The target is the Bacteriophage T5 Orf172 DNA-binding domain-containing protein from Trichomonas vaginalis.

Target sequence: MISVAFHGTRAYLIDKSLIPIVLLWLDPVVGYNFITYGSFDTERCSEGLLYIVQKPKDFNTKRYKIGRTYNITQRYDSTVNRVKVVFVNNMRAAETELLEVFEKMYGAPTKGKETFEVDEIDKAIKLFDEVAEKYM

Starting nanobody, numbered sequentially rather than by an antibody scheme: QVQLVESGGGLVQAGGSLRLSCAASGSSSSGYTMGWYRQAPGKQRDFLAVIDEGGGTDYADSVKGRFTISRDNAKNTAYLQMNSLKVEDTAVYYCAAYKFTYGLWHYWGQGTQVTVSS

Co-folded model of the target and the binder:
């Protein structure tokens, strides 16, 4: 059991098993990294979502955007076509590999947008899943 | 199959308003995202606005504040209210319907002419 000191000099006893829950409440990203990886270093081991989306301006085209986010509904409103969204354990590494794989398959993306010209979206989804599985 | 029929186009003076309607019919006509596009002669078809089944919207920057998309799910109809019309808004206006899956479905209407005179 670990004592936690609060302002005002009273100590509250907290079971060690509750430390991850307290961390999640204070800072969900830090708490999640601690619970999952035993580390407070969120730059190294951030969990999140890996995605393929298509914005309304690109509907009826072969242009698709890939990326990572902590929260897909905050990042993209409901009008965005969410082609594929998966949870991954290390989203920075997952996105880096995904971009490399997509660049090899579909050529260089639009500068600053991670947008690719995809001939067959079904094949792109399979490729996406193969990369994402490595980080689940 | 979904069929889309646009109405409400016509001639209007600059500064005026028009309301376009797009009625969707056919099997499984609910659950679609509906949108409006336009095409002026010699130009590509441009995105204007989109509305999903839950009422979420997005707009092209060129029409924000002047155009408003809405829908009546009971009638399977989307509307485009166009205010403060300019001569450059003259185009054929197309309704579209999309259903979000991987692999995008779409259906298009025949188009309705909007002409804005100065």
């Amino acid at each position: 059991m670990i004592s936690v000191a609060f302002h005002g000099t009273r100590a509250y006893l907290i079971d060690k098993s509750l430390i991850p829950i307290v961390l999640l409440w204070l800072d969900p990203v830090v708490g999640y990294n601690f619970i999952t990886y035993g580390s407070f270093d969120t730059e190294r081991c951030s969990e999140g979502l890996l995605y393929i989306v298509q914005k309304p301006k690109d509907f009826n085209t072969k242009r698709y955007k890939i990326g990572r986010t902590y929260n897909i509904t905050q990042r993209y409103d409901s009008t965005v076509n969410r082609v594929k969204v998966v949870f991954v354990n290390n989203m920075r590494a997952a996105e880096t590999e995904l971009l490399e794989v997509f660049e090899k398959m579909y050529g260089a993306p639009t500068k600053g947008k991670e947008t690719f010209e995809v001939d067959e979206i079904d094949k792109a989804i399979k490729l996406f899943d193969e990369v994402a599985e490595k980080y689940m | 199959q979904v069929q889309l029929v646009e109405s409400g186009g016509g001639l209007v003076q600059a500064g005026g308003s028009l309301r376009l309607s797009c009625a969707a019919s056919g099997s499984s006509s609910s659950g679609y995202t509906m949108g409006w596009y336009r095409q002026a002669p010699g130009k590509q078809r441009d995105f204007l606005a989109v509305i999903d089944e839950g009422g979420g919207t997005d707009y092209a920057d060129s029409v924000k504040g002047r155009f408003t998309i809405s829908r009546d799910n009971a009638k399977n109809t989307a509307y485009l209210q166009m205010n403060s019309l300019k001569v450059e808004d003259t185009a054929v206006y197309y309704c579209a319907a999309y259903k979000f899956t991987y692999g995008l479905w779409h259906y298009w209407g025949q188009g309705t002419q909007v002409t804005v005179s100065s």

All structures and changes in binding described here are predictions, not measurements.

The first variant combines D58L in the nanobody's CDR2 with Y102K and L104M in CDR3, and it ranks worse than the start. Neither molecule can be placed reliably on the target, so contacts cannot explain the difference. The starting design remains the baseline.

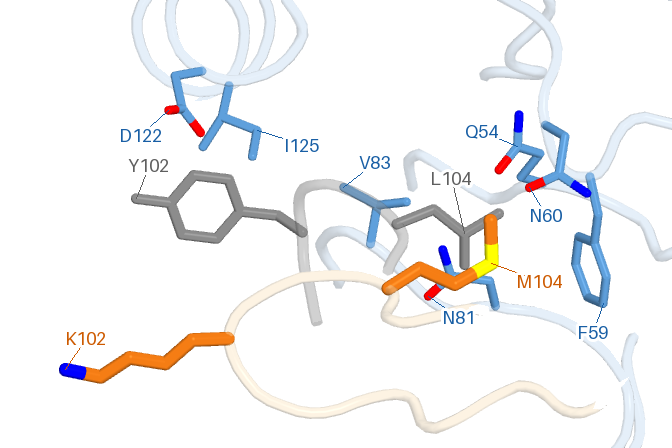
L104M and Y102K with target F59, N81, V83 and I125; old side chains are gray, new ones orange and target residues blue. Only one of the repeated predictions is pictured each time, with dashes for its possible hydrogen bonds; some don't hold up in repeat predictions, and the text doesn't count them.

With D52N in CDR2 and F100L and T101G in CDR3, predicted affinity is far higher. The nanobody now takes up a defined position: N52 hydrogen-bonds to target S78, L100 rests against target F59 and N81, and the backbone of G101 hydrogen-bonds to that same N81. Glycine may let the loop bend to offer its backbone, although the three contributions cannot be separated. This becomes the baseline.

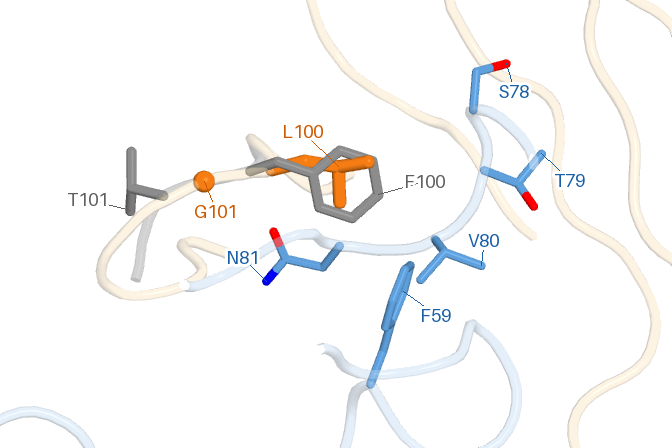
F100L and T101G beside target F59 and the stretch from S78 to N81.

Y98N, in CDR3, is predicted to be very damaging. The tyrosine lies against target F59 and N60 and hydrogen-bonds to N60, whereas the asparagine variant has no dependable binding mode. A short amide probably cannot replace the ring's broad contact with F59, and the mutation is dropped.

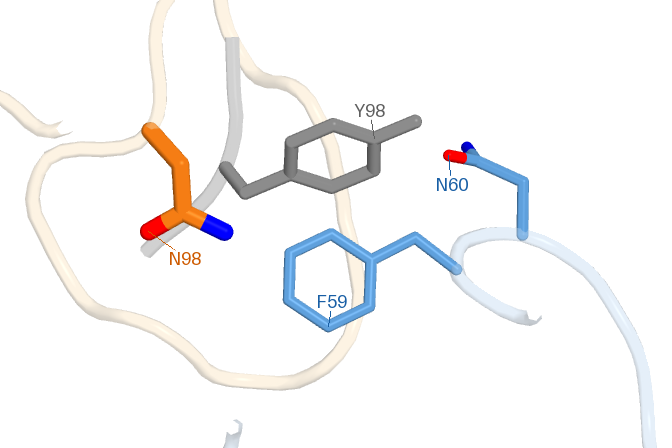
Y98N with target F59 and N60.

At the same position, Y98F is predicted to bind better. Removing the hydroxyl gives up the contact with target N60, hydrogen bond included, but the ring stays against target F59. Taken with Y98N, this suggests that the aromatic ring is what matters here and that the hydrogen bond is dispensable. F98 is carried forward.

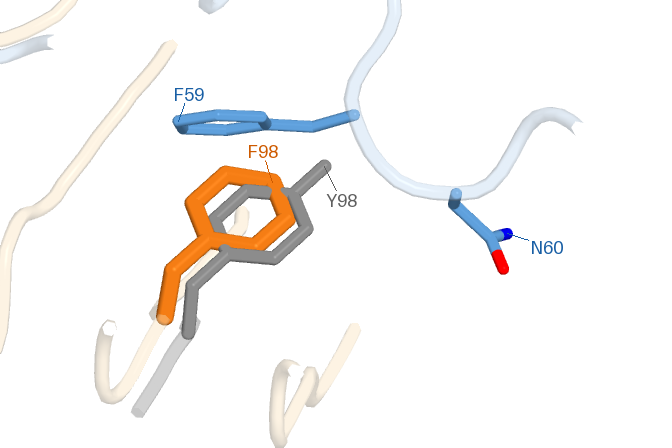
Y98F with target F59 and N60.

S29I, in CDR1, leaves predicted affinity essentially unchanged. Neither side chain makes a lasting contact with the target, so the added hydrophobic surface presumably has nothing to cover. The baseline keeps serine.

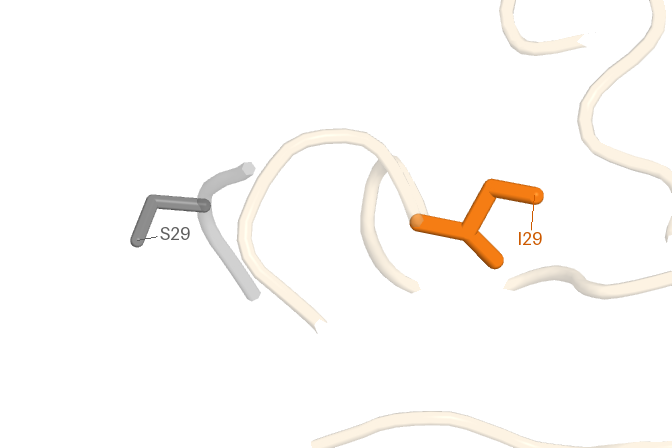
S29I, with the old binder laid onto the new pose and no target residue close enough to draw.

Together, N52H, G56R and Y102Q rank far worse. In the baseline, N52 hydrogen-bonds to target S78, G56 grazes target T79, and Y102 leans on target I125, in a helix. With all three replaced, the model cannot settle on a complex. A lost hydrogen bond, crowding by arginine or a lost aromatic contact could each contribute, and none of the mutations is kept.

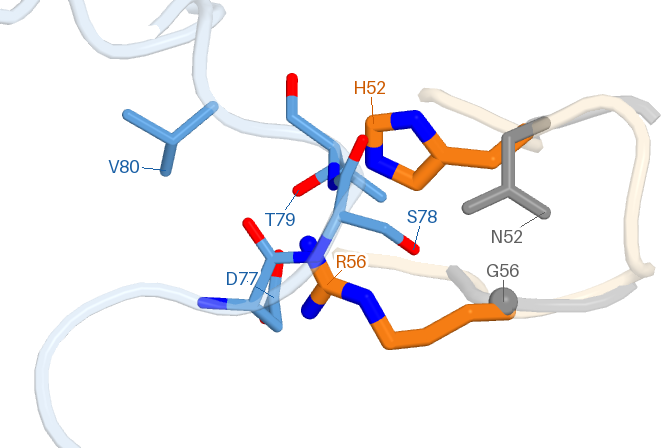
N52H and G56R near target D77 to V80, with the variant laid onto the earlier design's pose.

The variant carrying D58T, L100F and G101W is less likely to bind, by the model. T58 keeps the aspartate's contact with target T79 and adds hydrogen bonds to target D77 and T79, while F100 reaches target T79 and V80 as well as F59 and N81. W101, however, loses glycine's backbone hydrogen bond to target N81 and finds no stable partner. That loss may outweigh the added contacts, though it is not tested alone. The baseline stands.

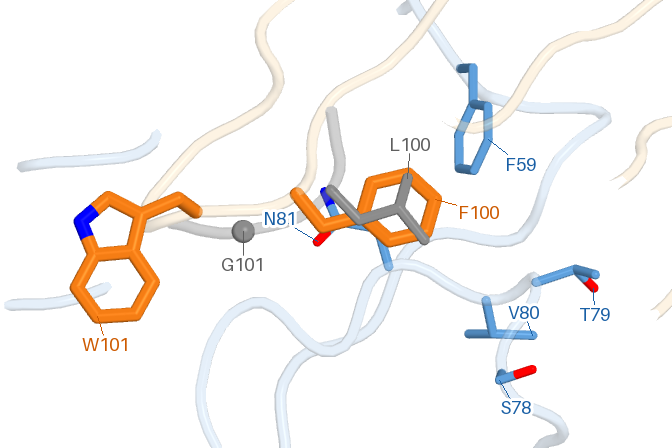
L100F and G101W with target F59, T79, V80 and N81.

Predicted affinity rises with D58N, G103T and H106S. N58 stays against target T79 and gains a hydrogen bond to target D77. T103 brushes target D122, where glycine had no steady contact, and S106 keeps the hydrogen bond to target N60 without histidine's packing. Removing a negative charge beside D77 is chemically attractive, but the gain belongs to the set, and all three join the baseline.

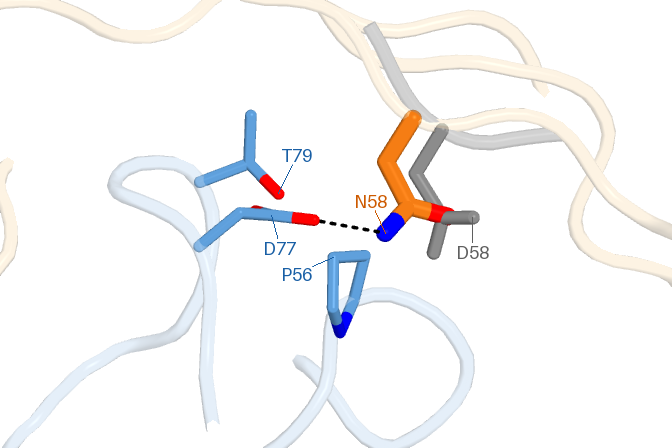
D58N with target P56, D77 and T79.

V50Y, in CDR2, is predicted to bind far worse. Valine sits against target P56 and T79, and with tyrosine there the nanobody has no well-defined placement. The ring is probably too large for the space that valine fills, so V50 stays.

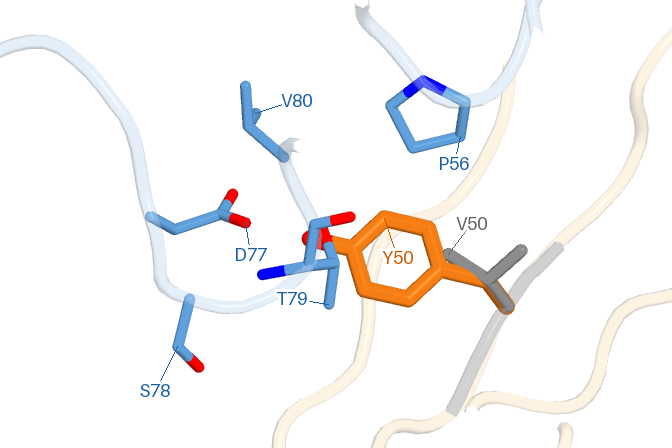
V50Y near target P56 and T79, with the variant laid onto the earlier design's pose.

The combination of N52L, F98W and L100H ranks far worse and is set aside. The baseline residues supply the hydrogen bond to target S78 and the packing around target F59 and N81; the variant yields no trustworthy complex. Leucine's side chain cannot hydrogen-bond, tryptophan needs more room than phenylalanine, and histidine is more polar than leucine, so any of them could be responsible.

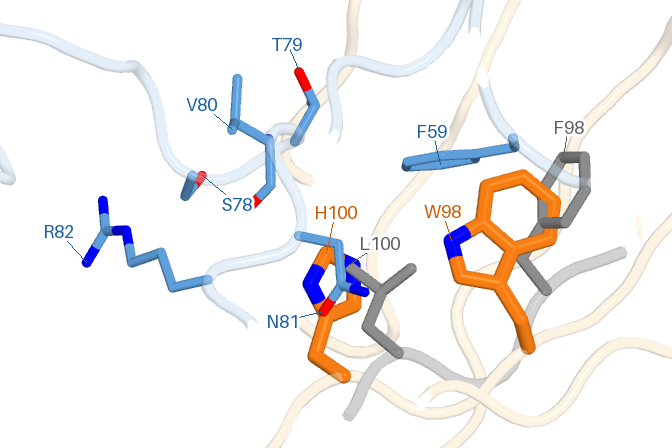
L100H and F98W with target F59 and S78 to R82.

V50Y, N52Y and S106H make the nanobody much less likely to bind, by the model. Its position becomes uncertain, so the old contacts with target P56, T79, S78 and N60 can no longer be traced. V50Y does this on its own and may be explanation enough, particularly as H106 is present in earlier designs that dock. The baseline is unchanged.

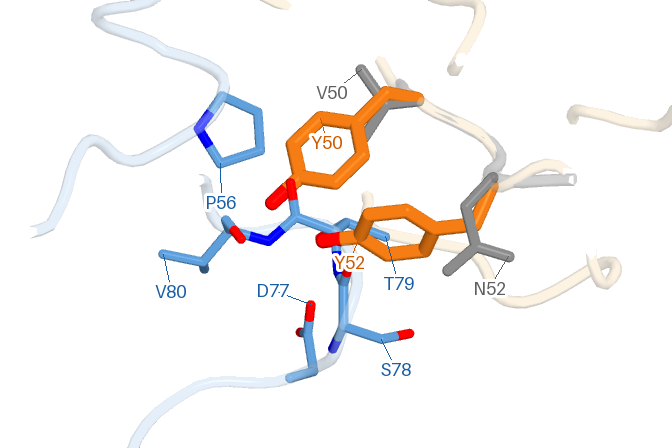
N52Y and V50Y near target P56, S78 and T79, with the variant laid onto the earlier design's pose.

G56I, N58Y and T103R are predicted to be tolerated, with no clear gain. I56 now sits against target T79, which glycine only skims, and Y58 keeps T79 while trading the hydrogen bond to target D77 for contact with target P56. R103 turns a faint contact with target D122 into a salt bridge, and binder S106 gains packing against target N60. The richer contacts do not explain the flat result; perhaps the cost of stripping water from the charges offsets their pairing. These mutations are not retained.

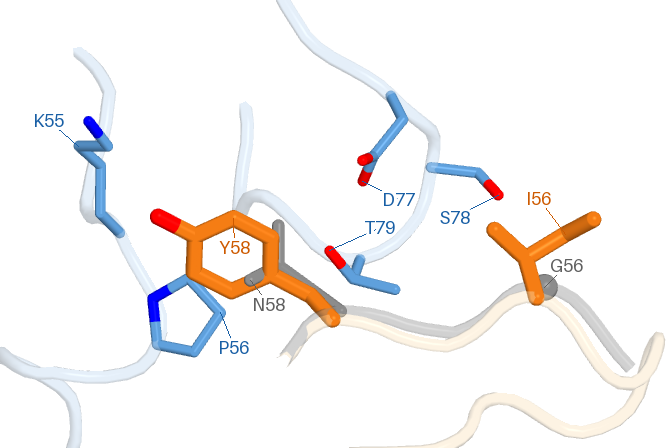
N58Y and G56I with target P56, D77 and T79.

A variant with N58S, Y102K and S106G ranks about level with the baseline. S58 keeps target T79 but loses the bond to D77, K102 keeps target I125 but leaves V83 and K84, and G106 exchanges its hydrogen bond with target N60 for a glancing touch. Binder N52 meanwhile gains a hydrogen bond to the backbone of target S78. Either the lost contacts count for little or this new bond compensates. The baseline stays as it is.

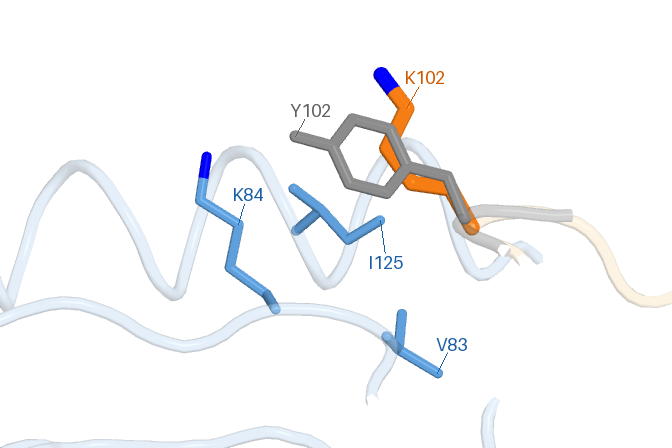
Y102K with target V83, K84 and I125.

N52H on its own lowers predicted affinity sharply. Histidine still touches target S78 but does not make asparagine's hydrogen bond, the nanobody shifts, and binder S106 loses its bond to target N60. The small amide therefore seems to help align the wider interface, and its loss could also account for the earlier triple containing N52H. N52 is retained.

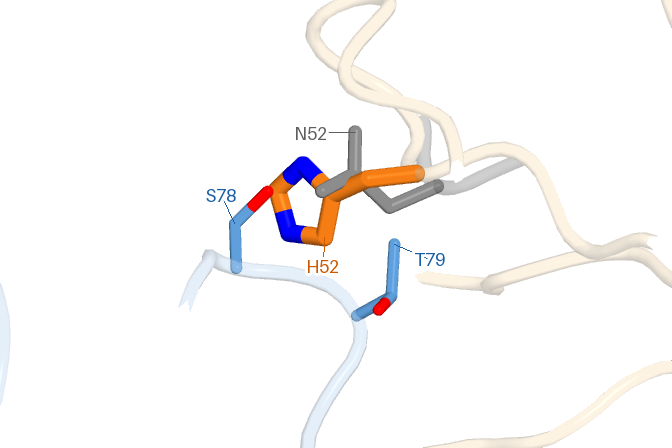
N52H with target S78 and T79.

For L100A, the prediction is much weaker binding. Leucine covers target F59 and N81, while alanine loses F59 and scarcely reaches N81. This position appears to need a nonpolar side chain long enough to span the two, and leucine remains.

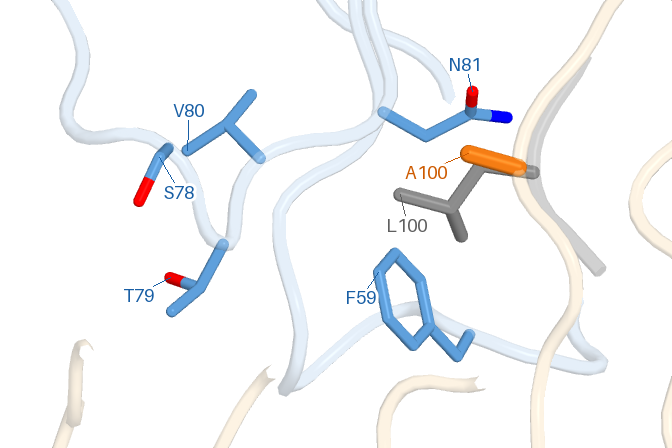
L100A with target F59 and S78 to N81.

V50N ranks far worse than the baseline. Valine's packing against target P56 and T79 gives way to a complex the model cannot place with confidence. Asparagine is close to valine in size, so polarity is the likelier problem. Alongside V50Y, this points to a site that favors a side chain both compact and nonpolar.

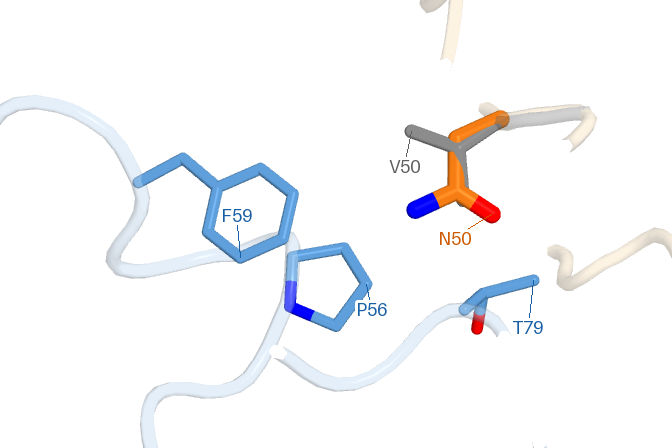
V50N near target P56, F59 and T79, with the variant laid onto the earlier design's pose.

The best design overall carries D52N, D58N, Y98F, F100L, T101G, G103T and H106S. It is predicted to bind far better than the start, with a confidently modelled interface.

Final sequence: QVQLVESGGGLVQAGGSLRLSCAASGSSSSGYTMGWYRQAPGKQRDFLAVINEGGGTNYADSVKGRFTISRDNAKNTAYLQMNSLKVEDTAVYYCAAFKLGYTLWSYWGQGTQVTVSS

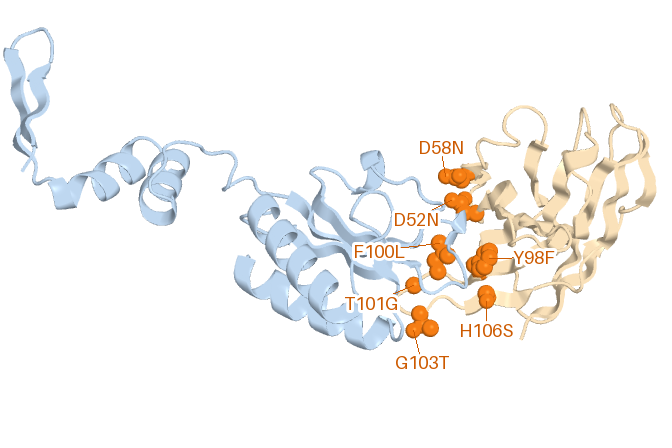
The whole final complex, with the target pale blue, the binder pale orange and side chains that differ from the start as orange spheres.

The predictions favor a binder that surrounds target F59 with hydrophobic CDR3 side chains: a phenyl ring at 98 and leucines at 100 and 104, both of which also meet target N81. Glycine at 101 accompanies a backbone hydrogen bond to N81. In CDR2, they favor a compact nonpolar residue at 50 against target P56 and T79, and asparagine at 52 to hydrogen-bond with target S78. The framework also takes part, though no mutation tests it: binder Y37 and R45 hydrogen-bond to the backbones of target P56 and F59 respectively, F47 lies on target P56 and K57, and W108 on target N60.

Binder positions 56, 58, 102, 103 and 106 look more permissive in the combinations tried, and extra contacts there need not raise predicted affinity. The changes the predictions most clearly argue against are a bulky or polar residue at 50, histidine at 52, loss of the ring at 98 and a shortened side chain at 100.